# An antibody Fv against the general stress protein CsbD

The starting design is an antibody Fv set against a largely helical face of CsbD, a general stress protein from Celeribacter. Nothing here is measured in the lab: the structures and the effect of every change come from computational prediction.

Target sequence: MRWSSIEDKWFRFKSKAKQEWGALSDAQLDEIAGDRDRLEREIAATYGKTPDEVRFDVSSWKERVAVA

Starting Fv: VH: EVQLVESGGGLVQPGGSLRLSCAASGFTFDDYRIHWVRQSPGKGLEWVARINAAINSKRYADSVKGRFTISADTSKNTAYLQMNSLRAEDTAIYYCSRSDSDVGDYFDYWGQGTLVTVSS VL: DIQMTQSPILLSASVGDRVTITCRASQDIEDDLAWYQQRTNGSPRLLIYSATSLQSGVPSRFSGSRSGTDFTLTISSLQPEDEADYYCQQDYNSPLTFGAGTKVEIK

Predicted structure:
Amino acid sequence: MRWSSIEDKWFRFKSKAKQEWGALSDAQLDEIAGDRDRLEREIAATYGKTPDEVRFDVSSWKERVAVA
Amino acid sequence: EVQLVESGGGLVQPGGSLRLSCAASGFTFDDYRIHWVRQSPGKGLEWVARINAAINSKRYADSVKGRFTISADTSKNTAYLQMNSLRAEDTAIYYCSRSDSDVGDYFDYWGQGTLVTVSS
Amino acid sequence: DIQMTQSPILLSASVGDRVTITCRASQDIEDDLAWYQQRTNGSPRLLIYSATSLQSGVPSRFSGSRSGTDFTLTISSLQPEDEADYYCQQDYNSPLTFGAGTKVEIK
Repeated sequence: MRWSSIEDKWFRFKSKAKQEWGALSDAQLDEIAGDRDRLEREIAATYGKTPDEVRFDVSSWKERVAVA
Repeated sequence: EVQLVESGGGLVQPGGSLRLSCAASGFTFDDYRIHWVRQSPGKGLEWVARINAAINSKRYADSVKGRFTISADTSKNTAYLQMNSLRAEDTAIYYCSRSDSDVGDYFDYWGQGTLVTVSS
Repeated sequence: DIQMTQSPILLSASVGDRVTITCRASQDIEDDLAWYQQRTNGSPRLLIYSATSLQSGVPSRFSGSRSGTDFTLTISSLQPEDEADYYCQQDYNSPLTFGAGTKVEIK
């Protein structure tokens, strides 16, 4: 699954993102609006992770929600 | 048999408006995203906007947000780009293209393009 | 935004030559890269998607490869009809971005 499918259906995927990154608020997830760069920046800031760590985490999550 | 045909280009003054059309045929419109991609000598190929008409999902390049609106009329298999507050840097050939909404944004078919010139 | 850097800008080669065009991404983009051909006065045509997959109807002399963030389009034996501009494009993240292009000329 490419990120564009997650972007298109953010209304579906934002609850799954909340399950994965529970420290992100519903307001943050709404503002992210499926923008991958913004999601990664919010995760990095909230969880104190490096950009590379977050890119890996988001890539892994993307693959898990594709097969689920 | 897949076809995308752009129309509506022309000469317009800065601050003006134009509406482009992309008439699609030969495929199931709701299975694909329609994109606008423009090409200019100064900036090369630049993605502008996309629509997934089946779910009314839209995305825009930052350079056009607030000025351009993408839309679709599924009953006519047609996508539109409403361009307002046009600037000289919007001068380009505007292509419509499609991508499979289940696969990714690789553009397997492109229209012939329509020229938009913004000049005083 | 993800920058796609193409090289060379201009390539002059003879019919039958092996031609290699490179595209480098400014970050890891997995295999989310496409190659397009644009002949003079033509629209872009998809050649390669997902870095290495040949699009239906494209001659087998075209191939794509990836090494990390470096992507390569290869034409194994250049033909006269291959004179064109070539562009890479990433589909990893919005906004979708293209390389600046490589002009391939027949000398």

Binder residues carry H: or L: for the heavy or light chain, and target residues have no prefix. Numbering runs sequentially along each chain, with no antibody scheme.

The heavy chain meets the acidic pair Glu7 and Asp8 with H:Arg33, H:Arg50 and H:Arg59, supported by hydrogen bonds from H:Asn52 and H:Ser57 to Asp8. The light chain offers the opposite charge, with L:Asp32 and L:Asp91 bridging to Arg2 and L:Glu30 to Lys62. In CDR-L3, L:Tyr92 and L:Asn93 lie against Arg36. Each mutant is built on, and compared with, the incumbent, the best design so far.

## The heavy chain and the target's N-terminal end

H:D102S, in CDR-H3, leaves the modelled interface about level. Neither aspartate nor serine holds a lasting contact with the target, so the charge seems dispensable in this pose, and the starting design remains the incumbent.

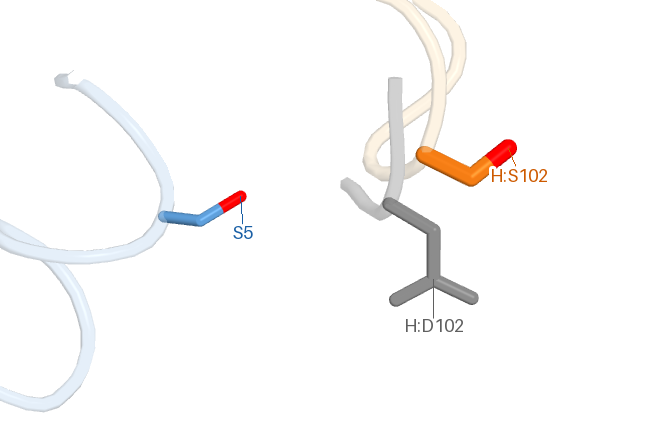
H:D102S near Ser5, with the old side chain in gray, the new one in orange and target residues in blue. Dashes in these pictures mark polar contacts in a single prediction; the description keeps to bonds found in a majority of the models.

H:R33K, in CDR-H1, is also neutral by the model and is not kept. The arginine hydrogen-bonds to Ser4 and forms a salt bridge with Asp8, whereas the lysine only rests against Asp8. H:Tyr106 also loses its hydrogen bond to Arg2. New contacts may compensate, including salt bridges from H:Asp102 to Lys9 and from L:Glu30 to Arg36.

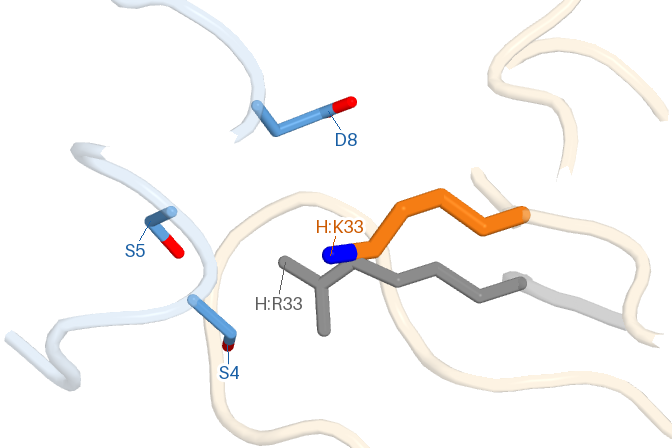
H:R33K with Ser4, Ser5 and Asp8.

With H:R33H, the predicted effect is negative. The model cannot place this mutant reliably, so there are no new contacts to read. Histidine is shorter than arginine or lysine and mostly uncharged, which suggests that a long, positive side chain suits the approach to Asp8.

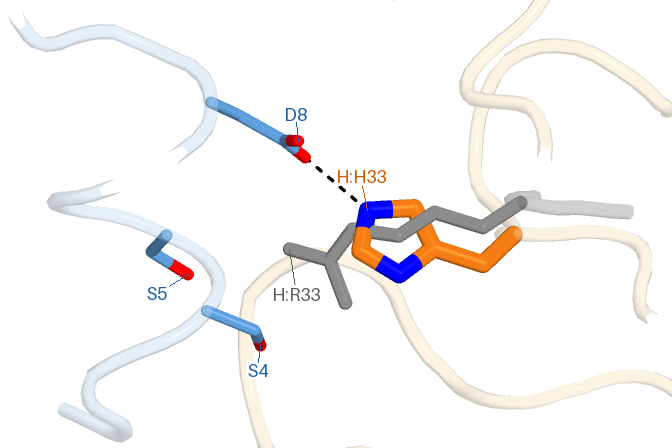
H:R33H with Ser4, Ser5 and Asp8.

H:Y106L, back in CDR-H3, brings no clear predicted change. Tyrosine lies against Arg2 and hydrogen-bonds to it, while leucine merely grazes it. Losing that bond appears to cost little, perhaps because the light chain also holds Arg2. The incumbent keeps its tyrosine.

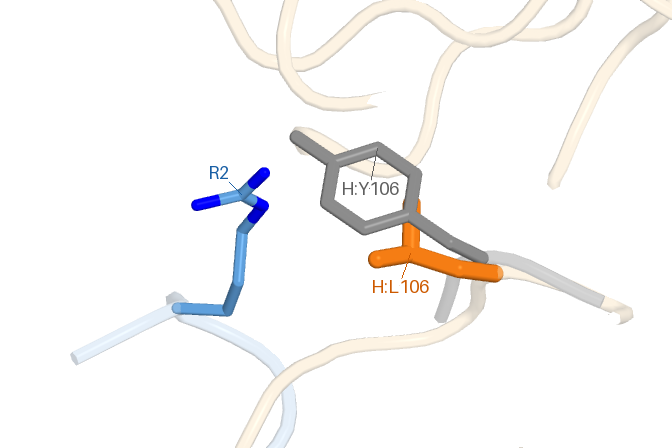
H:Y106L beside Arg2.

The modelled interface deteriorates with H:G104E. The glycine sits at the margin of Arg2 and Ser4, and the mutant has no dependable pose. A glutamate near Arg2 looks attractive on charge alone, but this part of CDR-H3 may lack the room, or need glycine's backbone freedom.

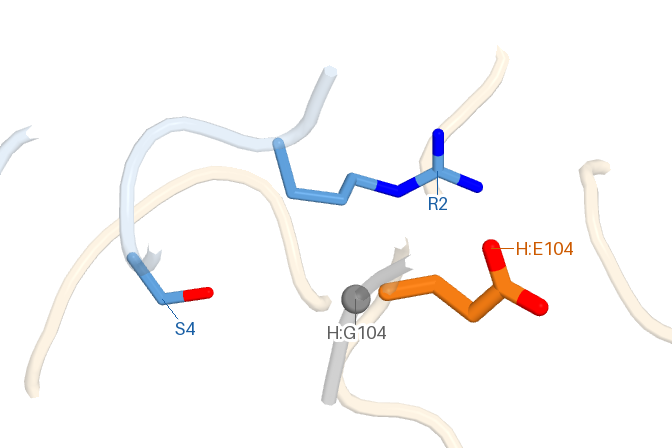
H:G104E with Arg2 and Ser4.

## CDR-H2, CDR-H3 and CDR-L3

H:S57R together with L:D91N gives a predicted gain and becomes the incumbent. In CDR-H2, H:Ser57 hydrogen-bonds to Asp8, whereas the arginine lies along Glu7 and reaches the backbone of Glu7 and Ala33. In CDR-L3, the neutral L:Asn91 gives up the salt bridge to Arg2 and makes no lasting contact in its place.

The neighbours rearrange too. H:Arg33 gains a salt bridge to Glu7 and loses its hydrogen bond to Ser4, H:Arg50 lets go of Asp8, and H:Ser101 settles against Ser4. This mutant alone cannot tell us which substitution is responsible.

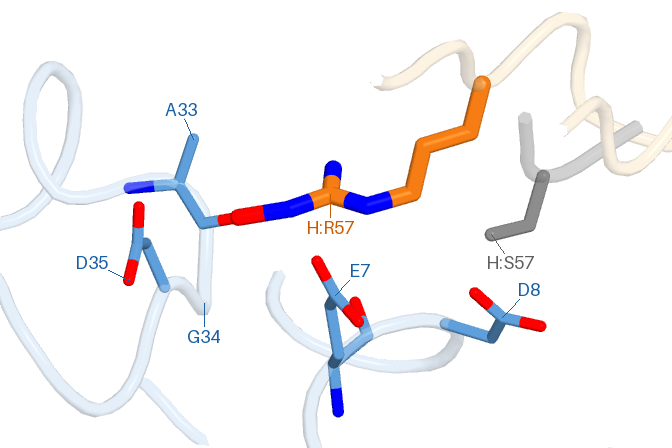
H:S57R with Glu7, Asp8 and the Ala33 to Asp35 loop.

Combining H:S101T and H:V103I in CDR-H3 produces a large predicted loss. In the incumbent, H:Ser101 fits closely against Ser4 and Asp8, hydrogen-bonding to both and pairing its backbone with that of Ser5. H:Val103 only brushes Arg2. The mutant's placement is too uncertain to interpret. Each substitution adds just a methyl group's worth of bulk, so the loop may be tightly fitted, though neither can be singled out.

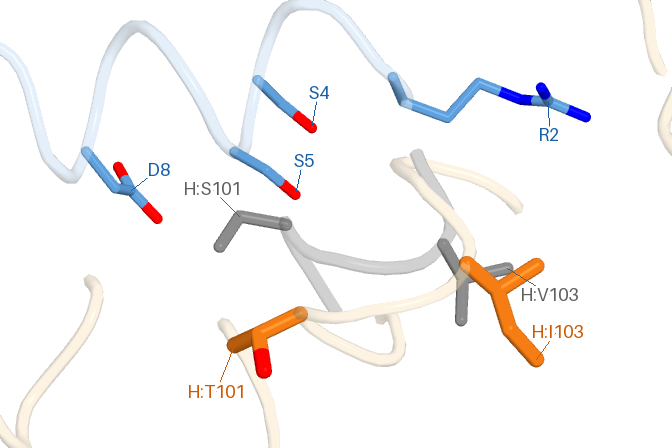
H:S101T and H:V103I with Arg2, Ser4, Ser5 and Asp8.

H:R57Y with H:Y106H is far less likely to bind, by the model. Tyrosine cannot reproduce the arginine's flexible reach to the backbone of Glu7 and Ala33, while the replaced H:Tyr106 has only a glancing contact with Arg2 in this incumbent. A rigid ring may fit poorly at H:57, but with no trustworthy pose and both positions changed, the cause stays open.

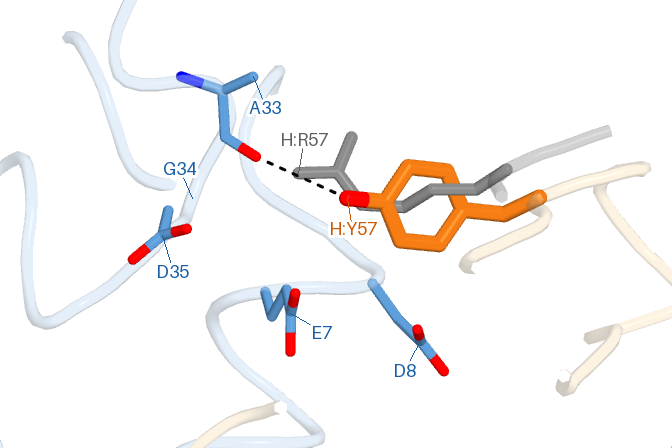
H:R57Y with Glu7, Asp8 and the Ala33 to Asp35 loop.

For H:D102N plus L:Y92K, the predicted effect is strongly negative. In this incumbent H:Asp102 hydrogen-bonds to Ser5 and bridges to Lys9, while L:Tyr92 rests against Arg36 and hydrogen-bonds to it. The mutant finds no convincing placement. Asparagine removes the charge facing Lys9, and lysine brings a positive charge towards Arg36, so either could contribute. The earlier tolerance of serine at H:102 comes from a pose without that salt bridge.

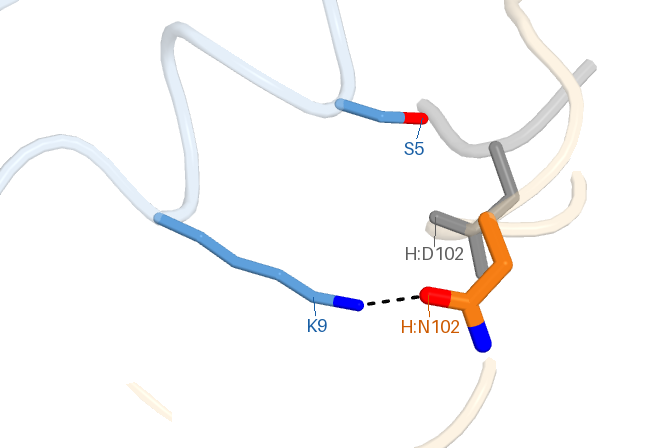
H:D102N with Ser5 and Lys9.

## Around the Ala33 to Asp37 segment and the first helix

With L:P95L, in CDR-L3, the modelled interface improves, and this mutant takes over as the incumbent. The proline has no sustained contact, and the leucine only skims Asp37. The more telling changes are next door, where L:Asn93 hydrogen-bonds to Asp37 and L:Ser94 to Glu7, recovering bonds seen in the starting design. Removing proline's backbone constraint plausibly lets the loop present those polar groups better.

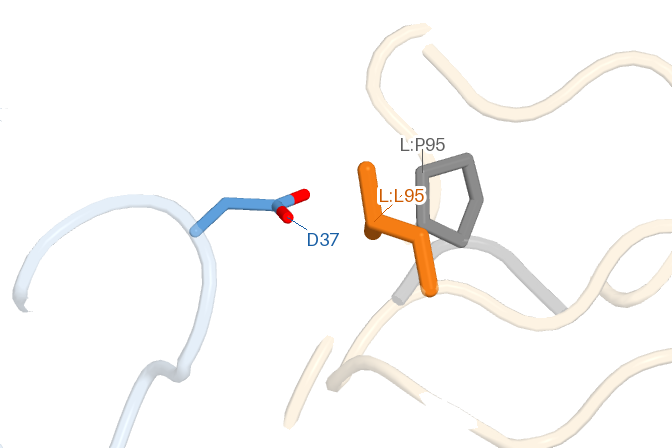
L:P95L beside Asp37.

H:S101D with L:L95F gives a predicted loss and is set aside. The aspartate keeps the backbone bonds to Ser4 and Ser5, but replaces serine's hydrogen bond to Asp8 with a negative charge close to that carboxylate. Phenylalanine stays peripheral, just reaching Asp35 and Asp37. New links from H:Arg57 to Asp8 and from L:Gln27 to Arg55 do not offset the loss. Repulsion from Asp8 is the natural suspect, although it is not tested separately.

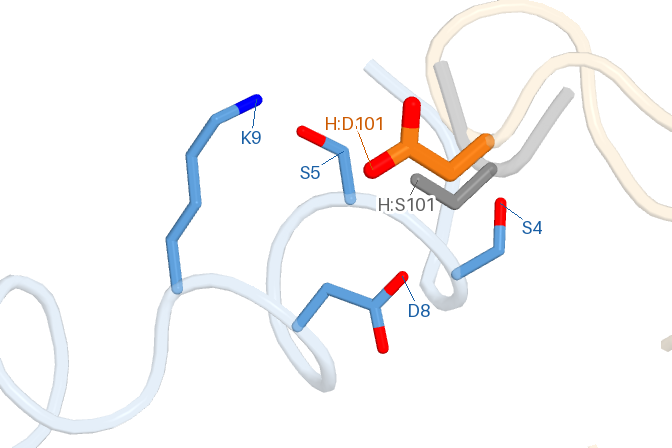
H:S101D with Ser4, Ser5, Asp8 and Lys9.

H:R57S restores the original serine, and the predicted effect is positive, making this the new incumbent. The arginine's bonds to the backbone of Glu7 and Ala33 disappear, and the serine hardly reaches Asp8, so the contacts do not explain the gain. Possibly a small residue sits more easily beside H:Arg59, which works the same patch. The reversal also hints that L:D91N drove the earlier paired gain, although L:Leu95 has since changed the background.

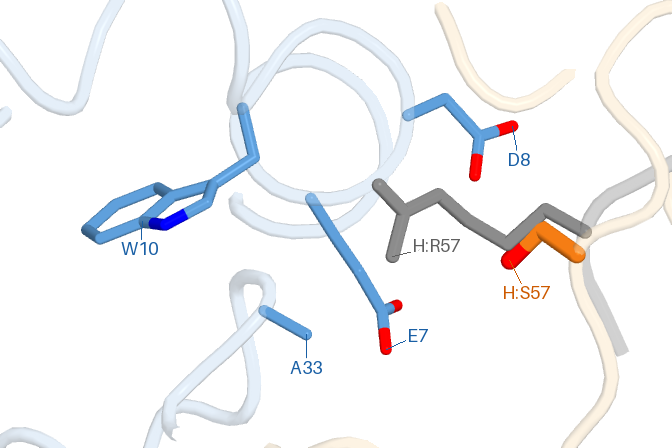
H:R57S with Glu7, Asp8, Trp10 and Ala33.

L:S94Q makes no appreciable difference to the prediction. Serine hydrogen-bonds to Glu7, whereas the longer glutamine lies against Asp35 and bonds to the backbone of Arg36. L:Gln27 also picks up a hydrogen bond to Arg55. It looks like an even exchange of polar contacts, and the serine stays.

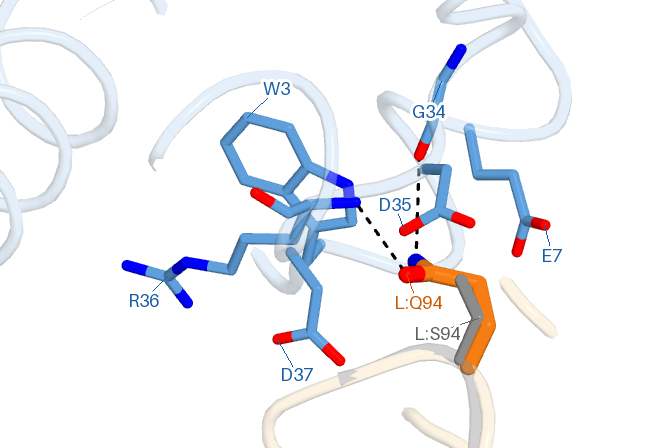
L:S94Q with Trp3, Glu7 and the stretch from Gly34 to Asp37.

## The loops facing Arg2 and Arg36

The modelled interface deteriorates sharply when H:G104Y is combined with L:Y92F. Without its hydroxyl, L:Phe92 still lies against Arg36, and also against Arg55, but loses the tyrosine's hydrogen bonds to Arg36 and Glu40. The bulky H:Tyr104 gains no real purchase, only skirting Arg2.

Nearby, H:Ser101 loses its hold on Ser4, and H:Arg33, H:Arg50 and H:Ser57 shift back towards their starting contacts. Both the missing hydroxyl and a displaced CDR-H3 are plausible causes, and this mutant does not separate them.

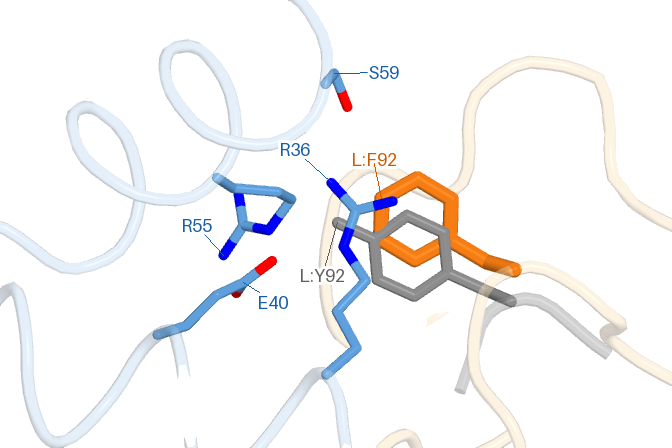
L:Y92F with Arg36, Glu40, Arg55 and Ser59.

H:Y106M is a wash in the model, and the incumbent stands. The tyrosine's faint contact with Arg2 gives way to a methionine with no persistent contact. As with leucine, this suggests that the ring contributes little to the interface.

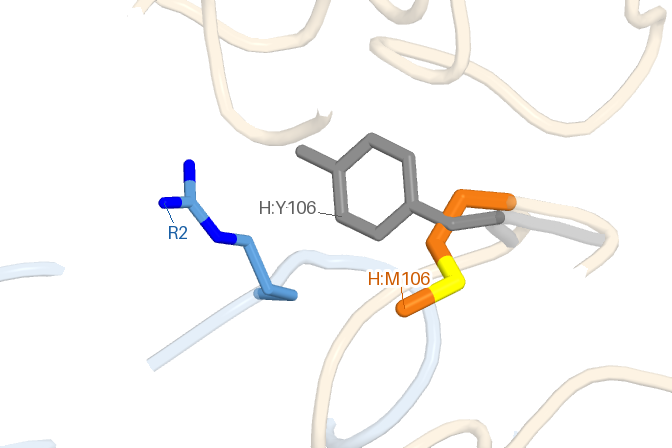
H:Y106M beside Arg2.

## What CsbD wants from a binder

The best design differs from the start only by L:D91N and L:P95L, both in CDR-L3. Its interface is confidently modelled, and it is predicted to be far more likely to bind than the starting Fv.

Final Fv: VH: EVQLVESGGGLVQPGGSLRLSCAASGFTFDDYRIHWVRQSPGKGLEWVARINAAINSKRYADSVKGRFTISADTSKNTAYLQMNSLRAEDTAIYYCSRSDSDVGDYFDYWGQGTLVTVSS VL: DIQMTQSPILLSASVGDRVTITCRASQDIEDDLAWYQQRTNGSPRLLIYSATSLQSGVPSRFSGSRSGTDFTLTISSLQPEDEADYYCQQNYNSLLTFGAGTKVEIK

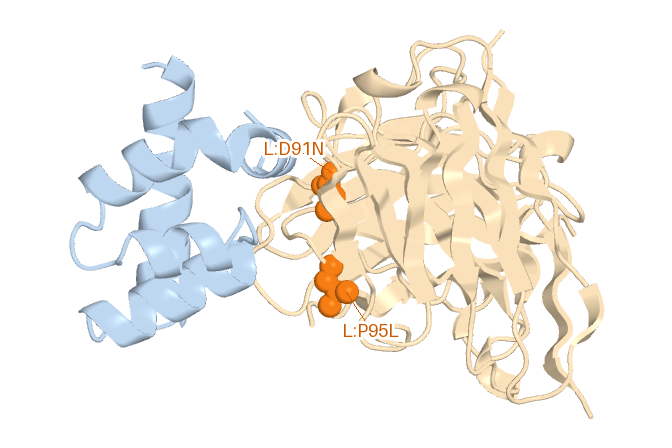
The whole final complex, with the target in pale blue, the binder in pale orange and side chains that differ from the start as orange spheres.

The predictions favor a polar surface with charges matched patch by patch. Glu7 and Asp8 take long, basic side chains at H:33, H:50 and H:59, with H:Asn52 adding a hydrogen bond. Lysine is tolerated at H:33, but histidine fares worse, and serine is preferred to another arginine at H:57.

Against Ser4 and Ser5, the model favors a compact CDR-H3, with serine at H:101, glycine at H:104 and H:Asp102 facing Lys9. Every mutant that enlarges H:101 or H:104 loses ground, though only H:G104E is tested alone. Position H:106 accepts leucine or methionine.

On the light chain, L:Asp31, L:Asp32 and L:Ser50 hold Arg2, which appears not to need a further acid at L:91. L:Glu30 bridges to Arg36 and Lys62. Tyrosine at L:92 supplies a ring for Arg36 and a hydroxyl for hydrogen bonding there and to Glu40, and both paired mutants that replace it fare much worse. Polar residues at L:93 and L:94 serve Asp37 and Glu7, with leucine favored over proline at L:95.

The predictions argue against crowding CDR-H3 and, more tentatively, against placing an acid beside Asp8 or a base beside Arg36. They also warn against judging a side chain by its own contacts: neither retained substitution makes a substantial one, and both may work by helping their neighbours settle.